# Reading an interface: a nanobody against immunity protein Imm1

The starting design is a 126-residue nanobody directed at immunity protein Imm1 from Actinokineospora alba. Every structure and binding effect described here comes from computation, with nothing measured.

Target sequence: MHVLTTTAPFGATLRTTDGGGVASELVVGIHDNRGALYYSDDTGSWYTHGPTPDDHGPVYAEVDFPDHSEIPAADIRAALTEYVHKQARPIGVTWKQDPFAG

Starting design: EVQLVESGGGLVQAGDSLRLSCTASGRTSEIYIMAWFRQAPGKEREFVSVIRLRRGRTDYADSVRGRFSISADSAKNTVYLQMNSLKPEDTAVYYCAVVPGPVIDQSEYLRRVAHWGQGTQVTVSS

Structure prediction before any mutation:
């Protein structure tokens, strides 16, 4: 089952690696036409910043994401493609830096 | 920055109960996940329990499930670990931790920890 096109909730972690191990990580959650992303590397962590001001910690496949992180699933699919190809934080979505990952 | 202070450790006998506390201070307003880990002498630090503060969802390592219970008092920025039916193999330094983002698998919590407490010793004699 290719989970990015299903109506069931989906969560996954994607990673890039280099000679020192894991270089970056992207946690994705998707349900229906909505989802969220959380990106981290050795410089910090970021999560998507969506237009829904009252999304109180959206949950996808039982994984909690930060408040206000929900964006359209189409944007998530585009960002995942970018991440795989560029092995860097996607620039096609709006991000907010997580102050606690620091 | 965030500081975590554990308390409540001590020496107890097998079968006893003990309650640990962890109080967070500093920049606490966006803490979503708090967890307990432990490290026995000569062993690697291991996951014990987690609480997701937004909805109060909890999870536990298999070795403690049914004996330990994690809870939170958000007004006090404090997380508790109630440890019942303690066994000598529970002897360890117990650490409170903050995990900053979403975590899919239990095995990922250790790698994702952003802030650690200094630890509190729990010793369970037979």
């Amino acid at each position: 089952m290719h989970v990015l096109t299903t109506t069931a909730p989906f969560g996954a972690t994607l990673r890039t690696t280099d000679g020192g191990g894991v270089a970056s990580e992207l946690v994705v959650g998707i349900h229906d036409n909505r989802g969220a992303l959380y990106y981290s590397d050795d410089t910090g962590s970021w999560y998507t910043h969506g237009p829904t001001p009252d999304d109180h910690g959206p949950v996808y496949a039982e994984v909690d994401f930060p408040d206000h992180s929900e964006i359209p699933a189409a944007d998530i699919r585009a960002a995942l493609t970018e991440y795989v190809h560029k092995q860097a934080r996607p620039i096609g979505v709006t991000w907010k830096q997580d102050p606690f990952a620091g | 920055e965030v500081q975590l202070v554990e308390s409540g450790g001590g020496l107890v006998q097998a079968g006893d109960s003990l309650r640990l506390s962890c109080t967070a201070s500093g920049r606490t307003s966006e803490i979503y996940i708090m967890a307990w880990f432990r490290q026995a002498p000569g062993k690697e630090r291991e996951f014990v329990s987690v609480i997701r503060l937004r909805r109060g969802r909890t999870d536990y390592a298999d070795s403690v499930r049914g004996r330990f219970s994690i809870s939170a008092d958000s007004a006090k920025n404090t997380v508790y670990l109630q440890m019942n039916s303690l066994k000598p193999e529970d002897t360890a330094v117990y650490y409170c931790a903050v995990v900053p983002g979403p975590v899919i698998d239990q095995s990922e919590y250790l790698r994702r920890v952003a802030h650690w407490g200094q630890g509190t010793q729990v010793t369970v004699s037979s």

Residues are numbered sequentially along each chain, not by an antibody scheme. Target residues are labelled as such, and all others belong to the binder.

CDR1 rests against target P66 and F100. The arginines of CDR2 face an acidic stretch, target E62, D64 and D67. CDR3 lays P102 and I104 across a largely nonpolar surface around target V27, while R111 and R112 pair with target E25. Each variant is built on the current lead, initially this design, and compared with it.

## R27Y/E30Y

In CDR1, R27 grazes target P99 and F100, while E30 touches target F100 and forms a salt bridge with target K96. Introduce R27Y/E30Y and what you get is no real shift in predicted binding, so the lead stands.

Y27 settles against target P99 and F100, and Y30 hydrogen-bonds to target Y47. These gains may simply offset the lost salt bridges, from E30 to target K96 and from R52 to target D64.

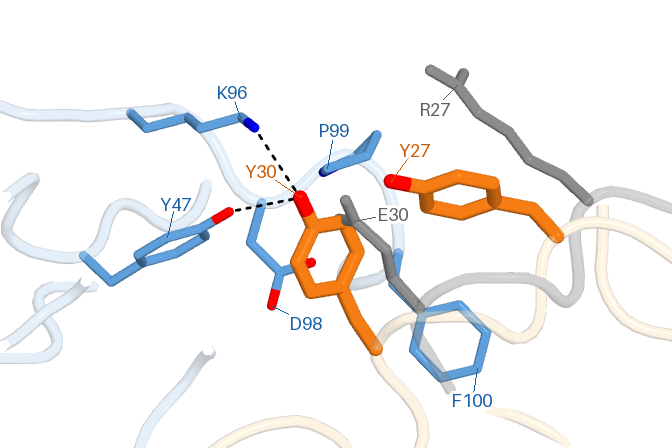
R27Y/E30Y near target Y47, K96, P99 and F100, with old side chains gray, new ones orange and target residues blue. In every panel, a dashed line is a polar contact in that particular model; the description keeps to bonds found in a majority of the models.

## P100S/D105L

In CDR3, P100 lies against target F100 and A101, and D105 has no lasting contact. According to the prediction, P100S/D105L makes the binder better at holding the target, and this becomes the current lead.

S100 stays against target F100, and L105 finds no partner. New hydrogen bonds join the G101 backbone to target Y47, R112 to target Y38, and R27 to the target P99 backbone. The loop may seat better, though neither substitution can be credited alone.

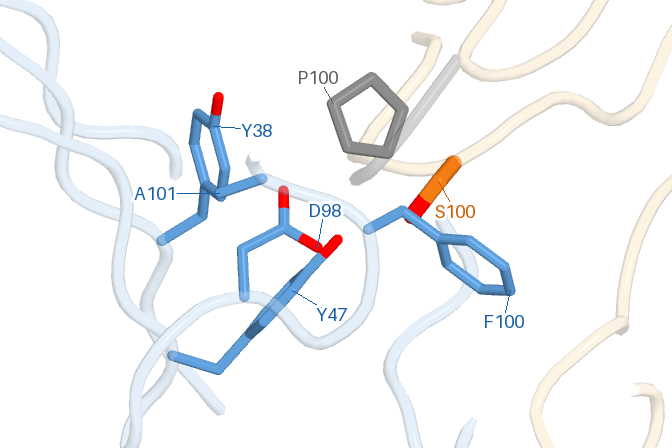
P100S with target Y38, Y47, D98, F100 and A101.

## I31V/R112Y

I31 in CDR1 touches target F100. R112 in CDR3 forms a salt bridge with target E25 and a hydrogen bond with target Y38. According to the structural model, I31V/R112Y leaves binding essentially unaffected, and neither substitution is kept.

V31 still reaches target F100. Y112 lies against target Y38 and hydrogen-bonds to target E25, suggesting that a neutral donor can stand in for the charge.

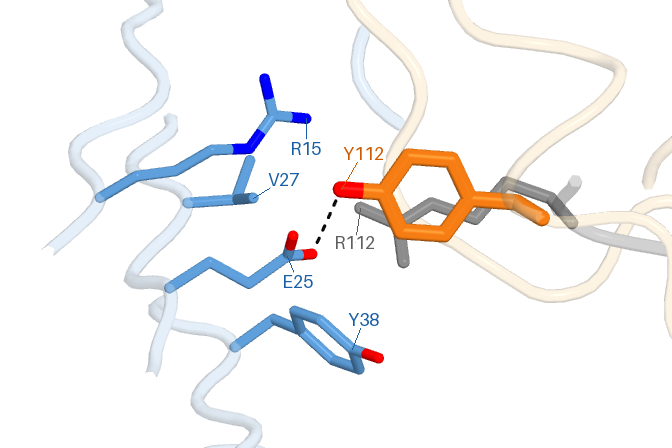
R112Y with target R15, E25, V27 and Y38.

## R111Y

R111 in CDR3 pairs with target E25 but sits near the like-charged target R15. Introduce R111Y and predicted binding stays about level, so the arginine remains.

Y111 only brushes target E25. Removing an attraction and a repulsion together probably comes out even.

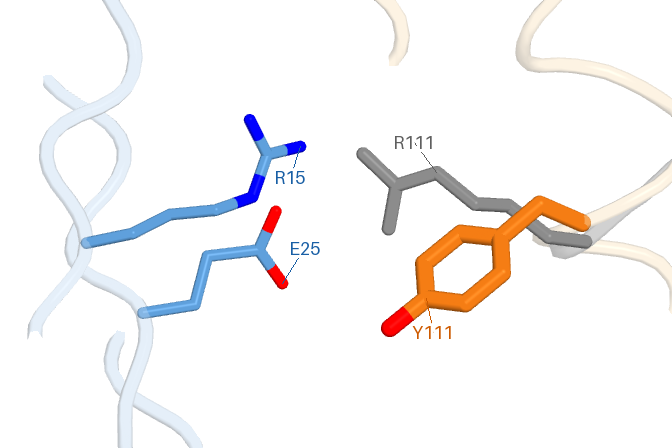
R111Y beside target R15 and E25.

## R52N

R52 in CDR2 lies against target D64 and forms a salt bridge with it. According to the prediction, R52N makes the binder far better at holding the target, and it becomes the current lead.

N52 hydrogen-bonds to both target D64 and the target G57 backbone. Nearby, Y32 gains a hydrogen bond to target Y47 and contact with target D64, and R54 reaches target G57. The short amide probably fits this arginine-rich corner better and lets its neighbours settle. Even beside an acid, a positive charge need not be the best choice.

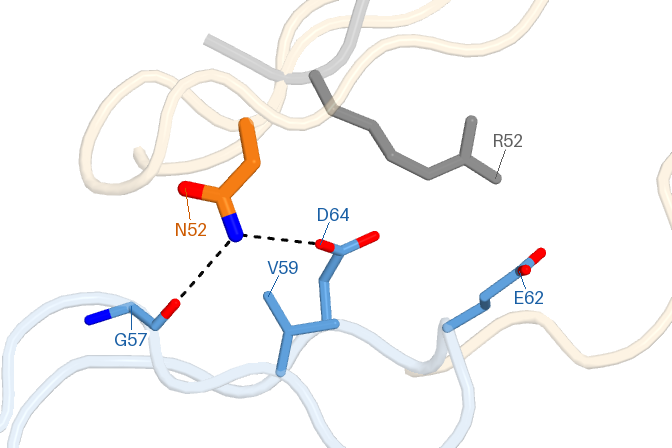
R52N with target G57, V59, E62 and D64.

## N52H/Y109W

N52 links target G57 and D64, while Y109 in CDR3 makes marginal contact with target D64. According to the structural model, N52H/Y109W sharply decreases binding, and the pair is dropped.

H52 keeps the bond to target D64 but loses the one to target G57, and W109 has no stable contact. The ring may fit less well than the amide, although the tryptophan could also be responsible.

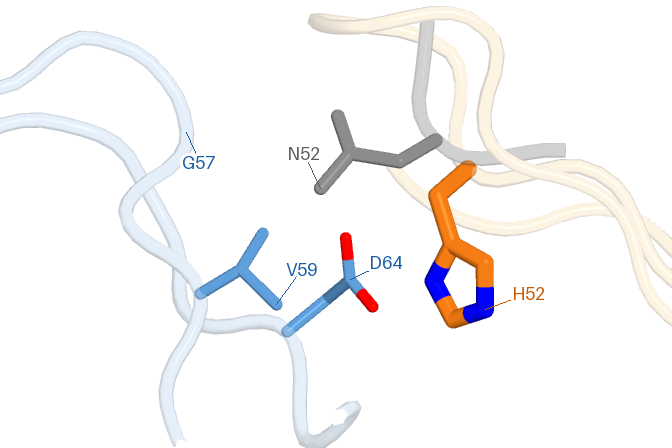
N52H with target G57, V59 and D64.

## E30A/N52R

E30 now rests on target P99 and F100, and N52 bonds to target G57 and D64. Introduce E30A/N52R and what you get is a steep decline in predicted binding. The lead is unchanged.

A30 preserves the contacts of E30. R52 regains its salt bridge with target D64, but Y32 loses target Y47 and D64. This mirrors R52N, making the arginine the likelier cause.

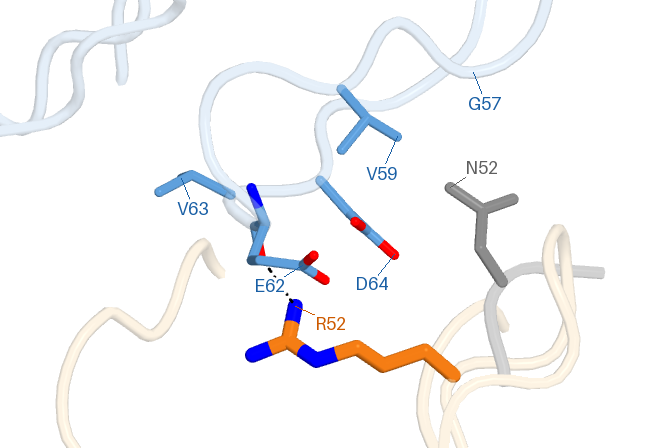
N52R with target G57, V59, E62, V63 and D64.

## E30D/I104R

E30 touches target P99 and F100, and I104 in CDR3 covers target G11, A12 and V27. According to the prediction, E30D/I104R makes the binder no better or worse at holding the target, so it is not carried forward.

D30 keeps the same partners. R104 lies along target A12, V27 and V63 and hydrogen-bonds to target T13 and the target G11 backbone. Its aliphatic stem apparently replaces the isoleucine while its tip finds polar partners.

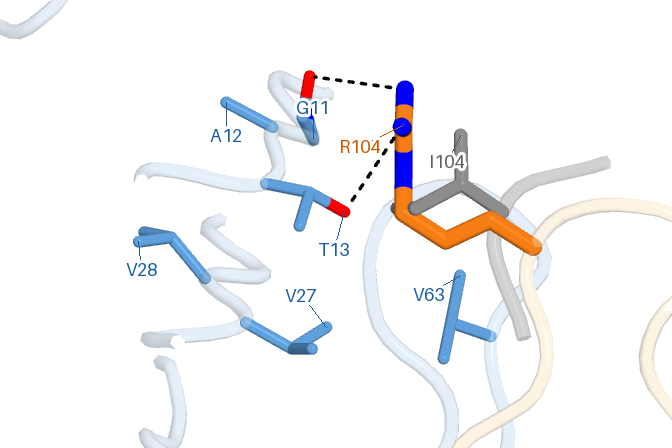
I104R with target G11, A12, T13, V27 and V63.

## P102F

P102 in CDR3 nestles among target V27, Y38, Y47 and F65. According to the structural model, P102F greatly decreases binding, and proline stays.

The variant cannot be placed reliably on the target, so there are no new contacts to read. Plausibly this aromatic-lined site needs proline's compact ring and constrained backbone.

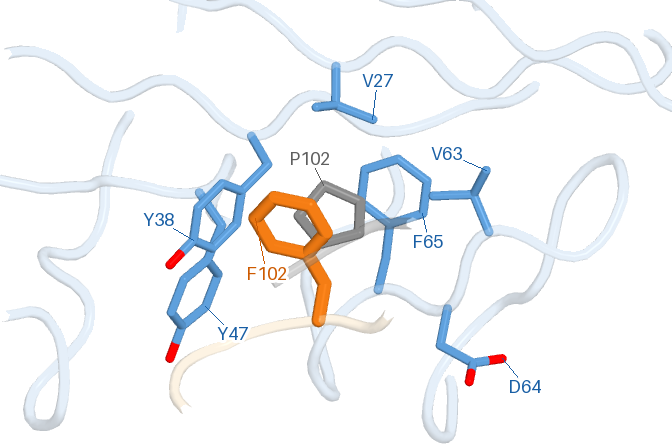
P102F with target V27, Y38, Y47 and F65.

## V98I/G101E

In CDR3, V98 has no persistent target contact, and the G101 backbone hydrogen-bonds to target Y47. Introduce V98I/G101E and what you get is a large decline in predicted binding. Both are discarded.

No dependable binding arrangement emerges. Suspicion falls on the glycine, which directly engages the target, but this pair cannot separate the two effects.

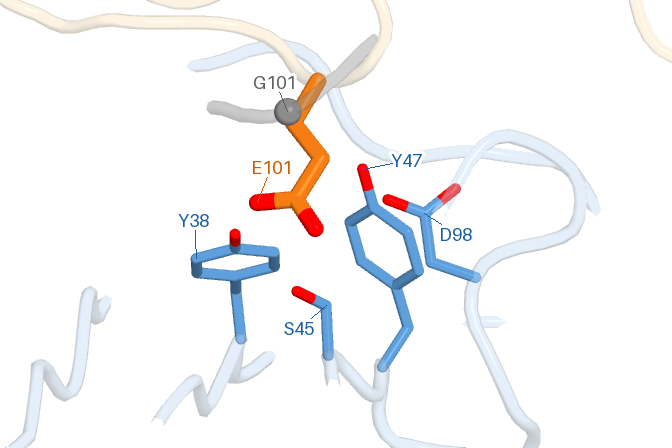
G101E overlaid on the lead's pose, with target Y38, S45, Y47 and D98.

## P102N

This substitution puts a small polar residue where P102 meets target V27, Y38, Y47 and F65. According to the prediction, P102N makes the binder much worse at holding the target, and the lead stands.

Again the placement is uncertain. Since asparagine fares as poorly as phenylalanine, excess bulk is unlikely to be the whole story. Proline's shape and rigidity probably matter.

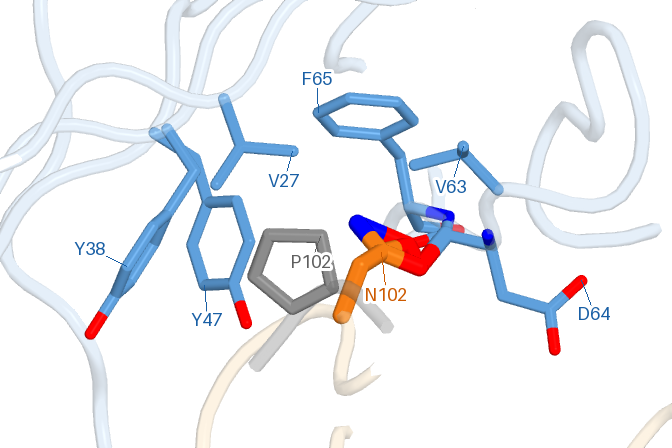
P102N with target V27, Y38, Y47 and F65.

## I31F/I104L

I31 now only skims target F100, while I104 covers target G11, A12 and V27. According to the structural model, I31F/I104L decreases binding, and it is set aside.

F31 finds no regular partner, L104 trades target V27 for target V63, and Y32 loses its bond to target Y47. Either substitution could be responsible, but notice that even an isomer of isoleucine sits differently.

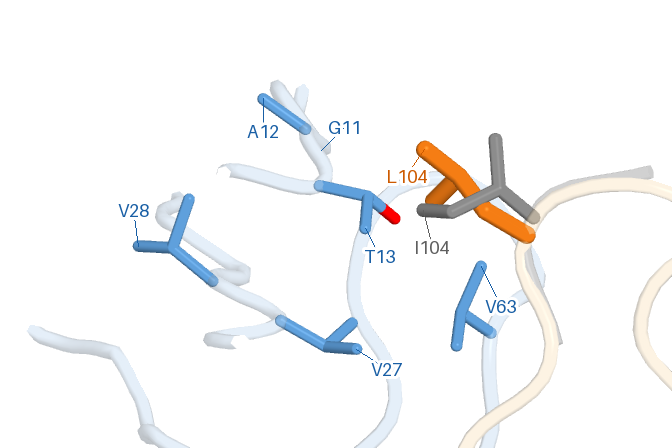
I104L with target G11, A12, V27 and V63.

## I31L/R112L

I31 is at the edge of target F100, and R112 bonds to target E25 and Y38. Introduce I31L/R112L and predicted binding falls steeply, so the lead is retained.

L31 gains firmer contact with target F100, but L112 loses target E25 and scarcely reaches target Y38. N52 also loses target G57. Because the variant carrying Y112 held level, a polar link to target E25 may be what matters, though L31 is not cleared.

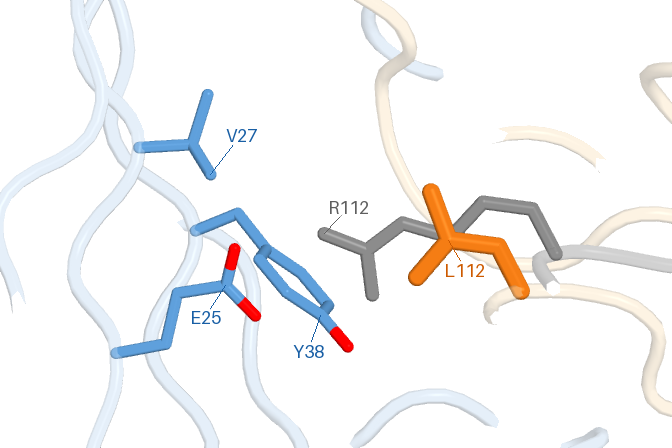
R112L with target E25, V27 and Y38.

## G101E

Here G101, whose backbone bonds to target Y47, is replaced alone. According to the prediction, G101E makes the binder far worse at holding the target, and glycine stays.

The complex has no trustworthy modelled arrangement, so G101E is enough to account for the V98I/G101E result. Glutamate may crowd the site, repel target D98 or disfavor a backbone shape that glycine allows.

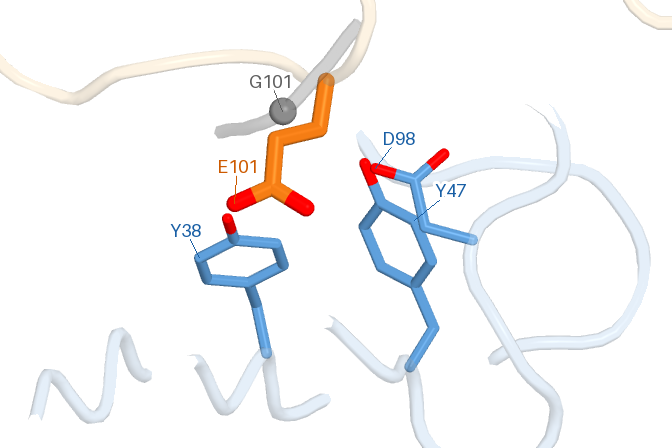
G101E overlaid on the lead's pose, with target Y38, Y47 and D98.

## I104Y

I104 sits over target G11, A12 and V27. According to the structural model, I104Y strongly decreases binding, and it is not kept.

Y104 touches target G11 and V63 but leaves target A12 and V27. A rigid ring probably cannot follow this surface as isoleucine or a flexible arginine can.

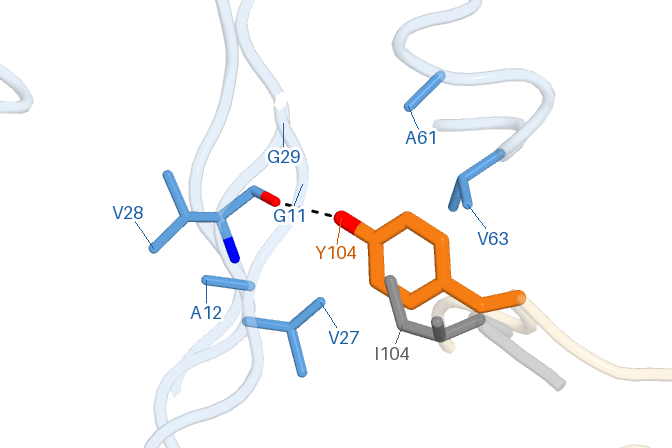
I104Y with target G11, A12, V27 and V63.

## I33V/R55K

I33 in CDR1 touches target D64. R55 in CDR2 forms a salt bridge with target D55, bonds to the target H56 backbone and touches target V59. Introduce I33V/R55K and what you get is an improvement in predicted binding. This becomes the current lead.

V33 still meets target D64. K55 gives up the salt bridge, keeps target H56 and V59, and lies against target G57. Slimmer side chains may fit more comfortably, but the contacts do not clearly explain the gain or assign it to either substitution.

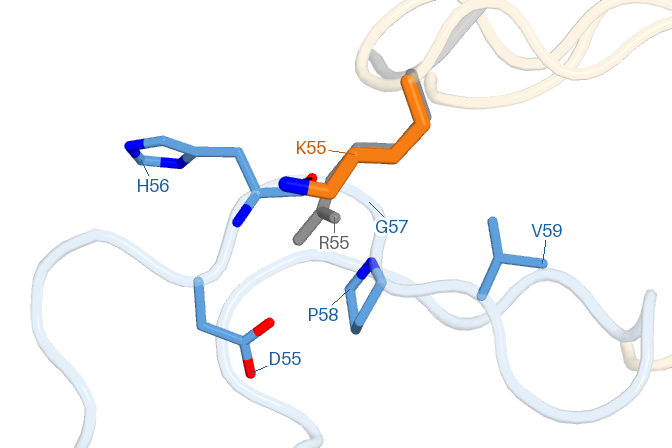
R55K with target D55, H56, G57 and V59.

## R57A/I104M

R57 in CDR2 forms salt bridges with target E62 and D64, and I104 covers target G11, A12 and V27. According to the prediction, R57A/I104M makes the binder much worse at holding the target, so the lead stands.

A57 loses its partners, M104 swaps target V27 for target V63, and Y32 loses target Y47, D64 and F65. The missing salt bridges may well contribute. So may position 104, where every variant that leaves target V27 has declined.

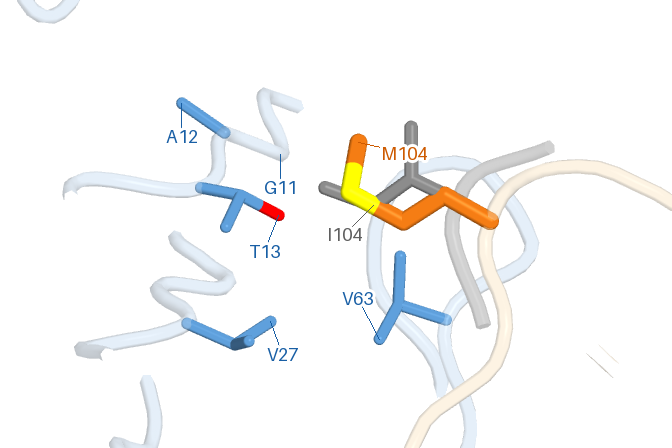
I104M with target G11, A12, V27 and V63.

## S100M/P102E

In the current lead, S100 hydrogen-bonds to target D98 and touches target F100, while P102 sits among target V27, Y38, Y47 and F65. According to the structural model, S100M/P102E greatly decreases binding, and both are dropped.

The binder's position cannot be predicted with confidence. Given the other replacements of P102, losing proline is probably sufficient, so we learn little about methionine.

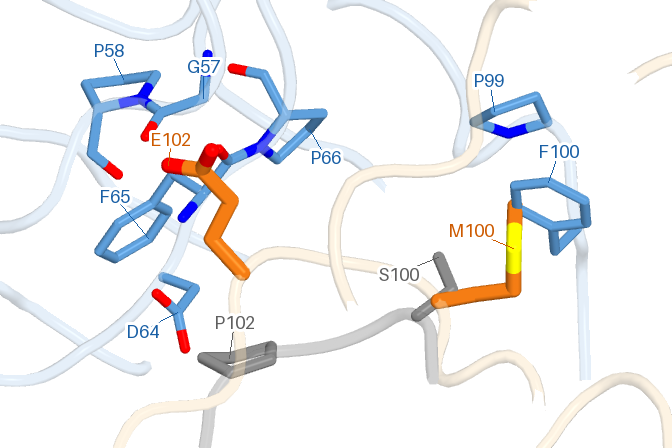
S100M/P102E overlaid on the lead's pose, with target D64, F65, P66, P99 and F100.

## S100Y/Y109H

S100 bonds to target D98, and Y109 lightly touches target D64. Introduce S100Y/Y109H and what you get is a large decline in predicted binding. The lead is unchanged.

Y100 spreads over target D98, F100 and A101 without the hydrogen bond, and H109 makes no lasting contact. Y32 loses target Y47, and N52 loses target G57. The bulky ring may displace the binder, though an effect of H109 cannot be excluded.

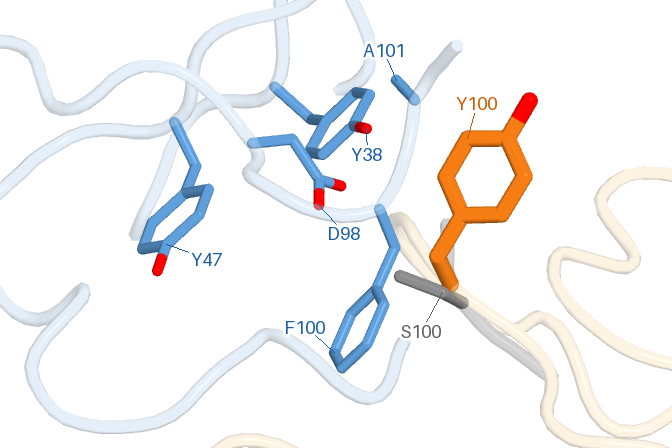
S100Y with target Y38, Y47, D98, F100 and A101.

## The final design and what the target wants

The best design overall carries I33V, R52N, R55K, P100S and D105L. It is predicted to bind far better than the start, with a confidently modelled interface.

Final design: EVQLVESGGGLVQAGDSLRLSCTASGRTSEIYVMAWFRQAPGKEREFVSVINLRKGRTDYADSVRGRFSISADSAKNTVYLQMNSLKPEDTAVYYCAVVSGPVILQSEYLRRVAHWGQGTQVTVSS

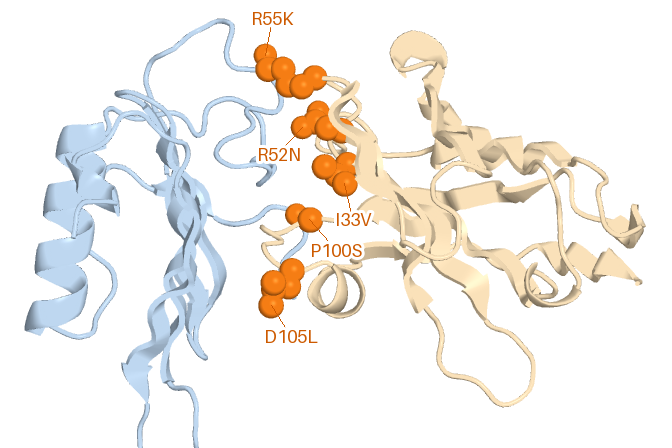
The final complex, with the target pale blue, the binder pale orange and side chains that differ from the start as orange spheres.

In CDR3, the predictions favor G101 against target Y47 and P102 among target V27, Y38, Y47 and F65. Position 104 appears to need a side chain that stays on target A12 and V27, as isoleucine and arginine do. Position 112 seems to want a hydrogen-bond donor for target E25, and a small polar serine suits position 100 beside target D98 and F100.

Along the target's acidic loop, the clearest predicted gain comes from N52, a short amide linking target G57 and D64. The favored arrangement also has Y32 bonded to target Y47, K55 along target H56 to V59, and R57 paired with target E62 and D64. Positions 27, 30 and 111 look more forgiving.

The predictions argue against replacing G101 or P102, arginine at 52 and tyrosine at 104. Less directly, because they came in pairs, they disfavor histidine at 52, alanine at 57, bulk at 100 and leucine at 112. Overall, they favor side chains that fit closely and let their neighbours keep their contacts, over added bulk or charge.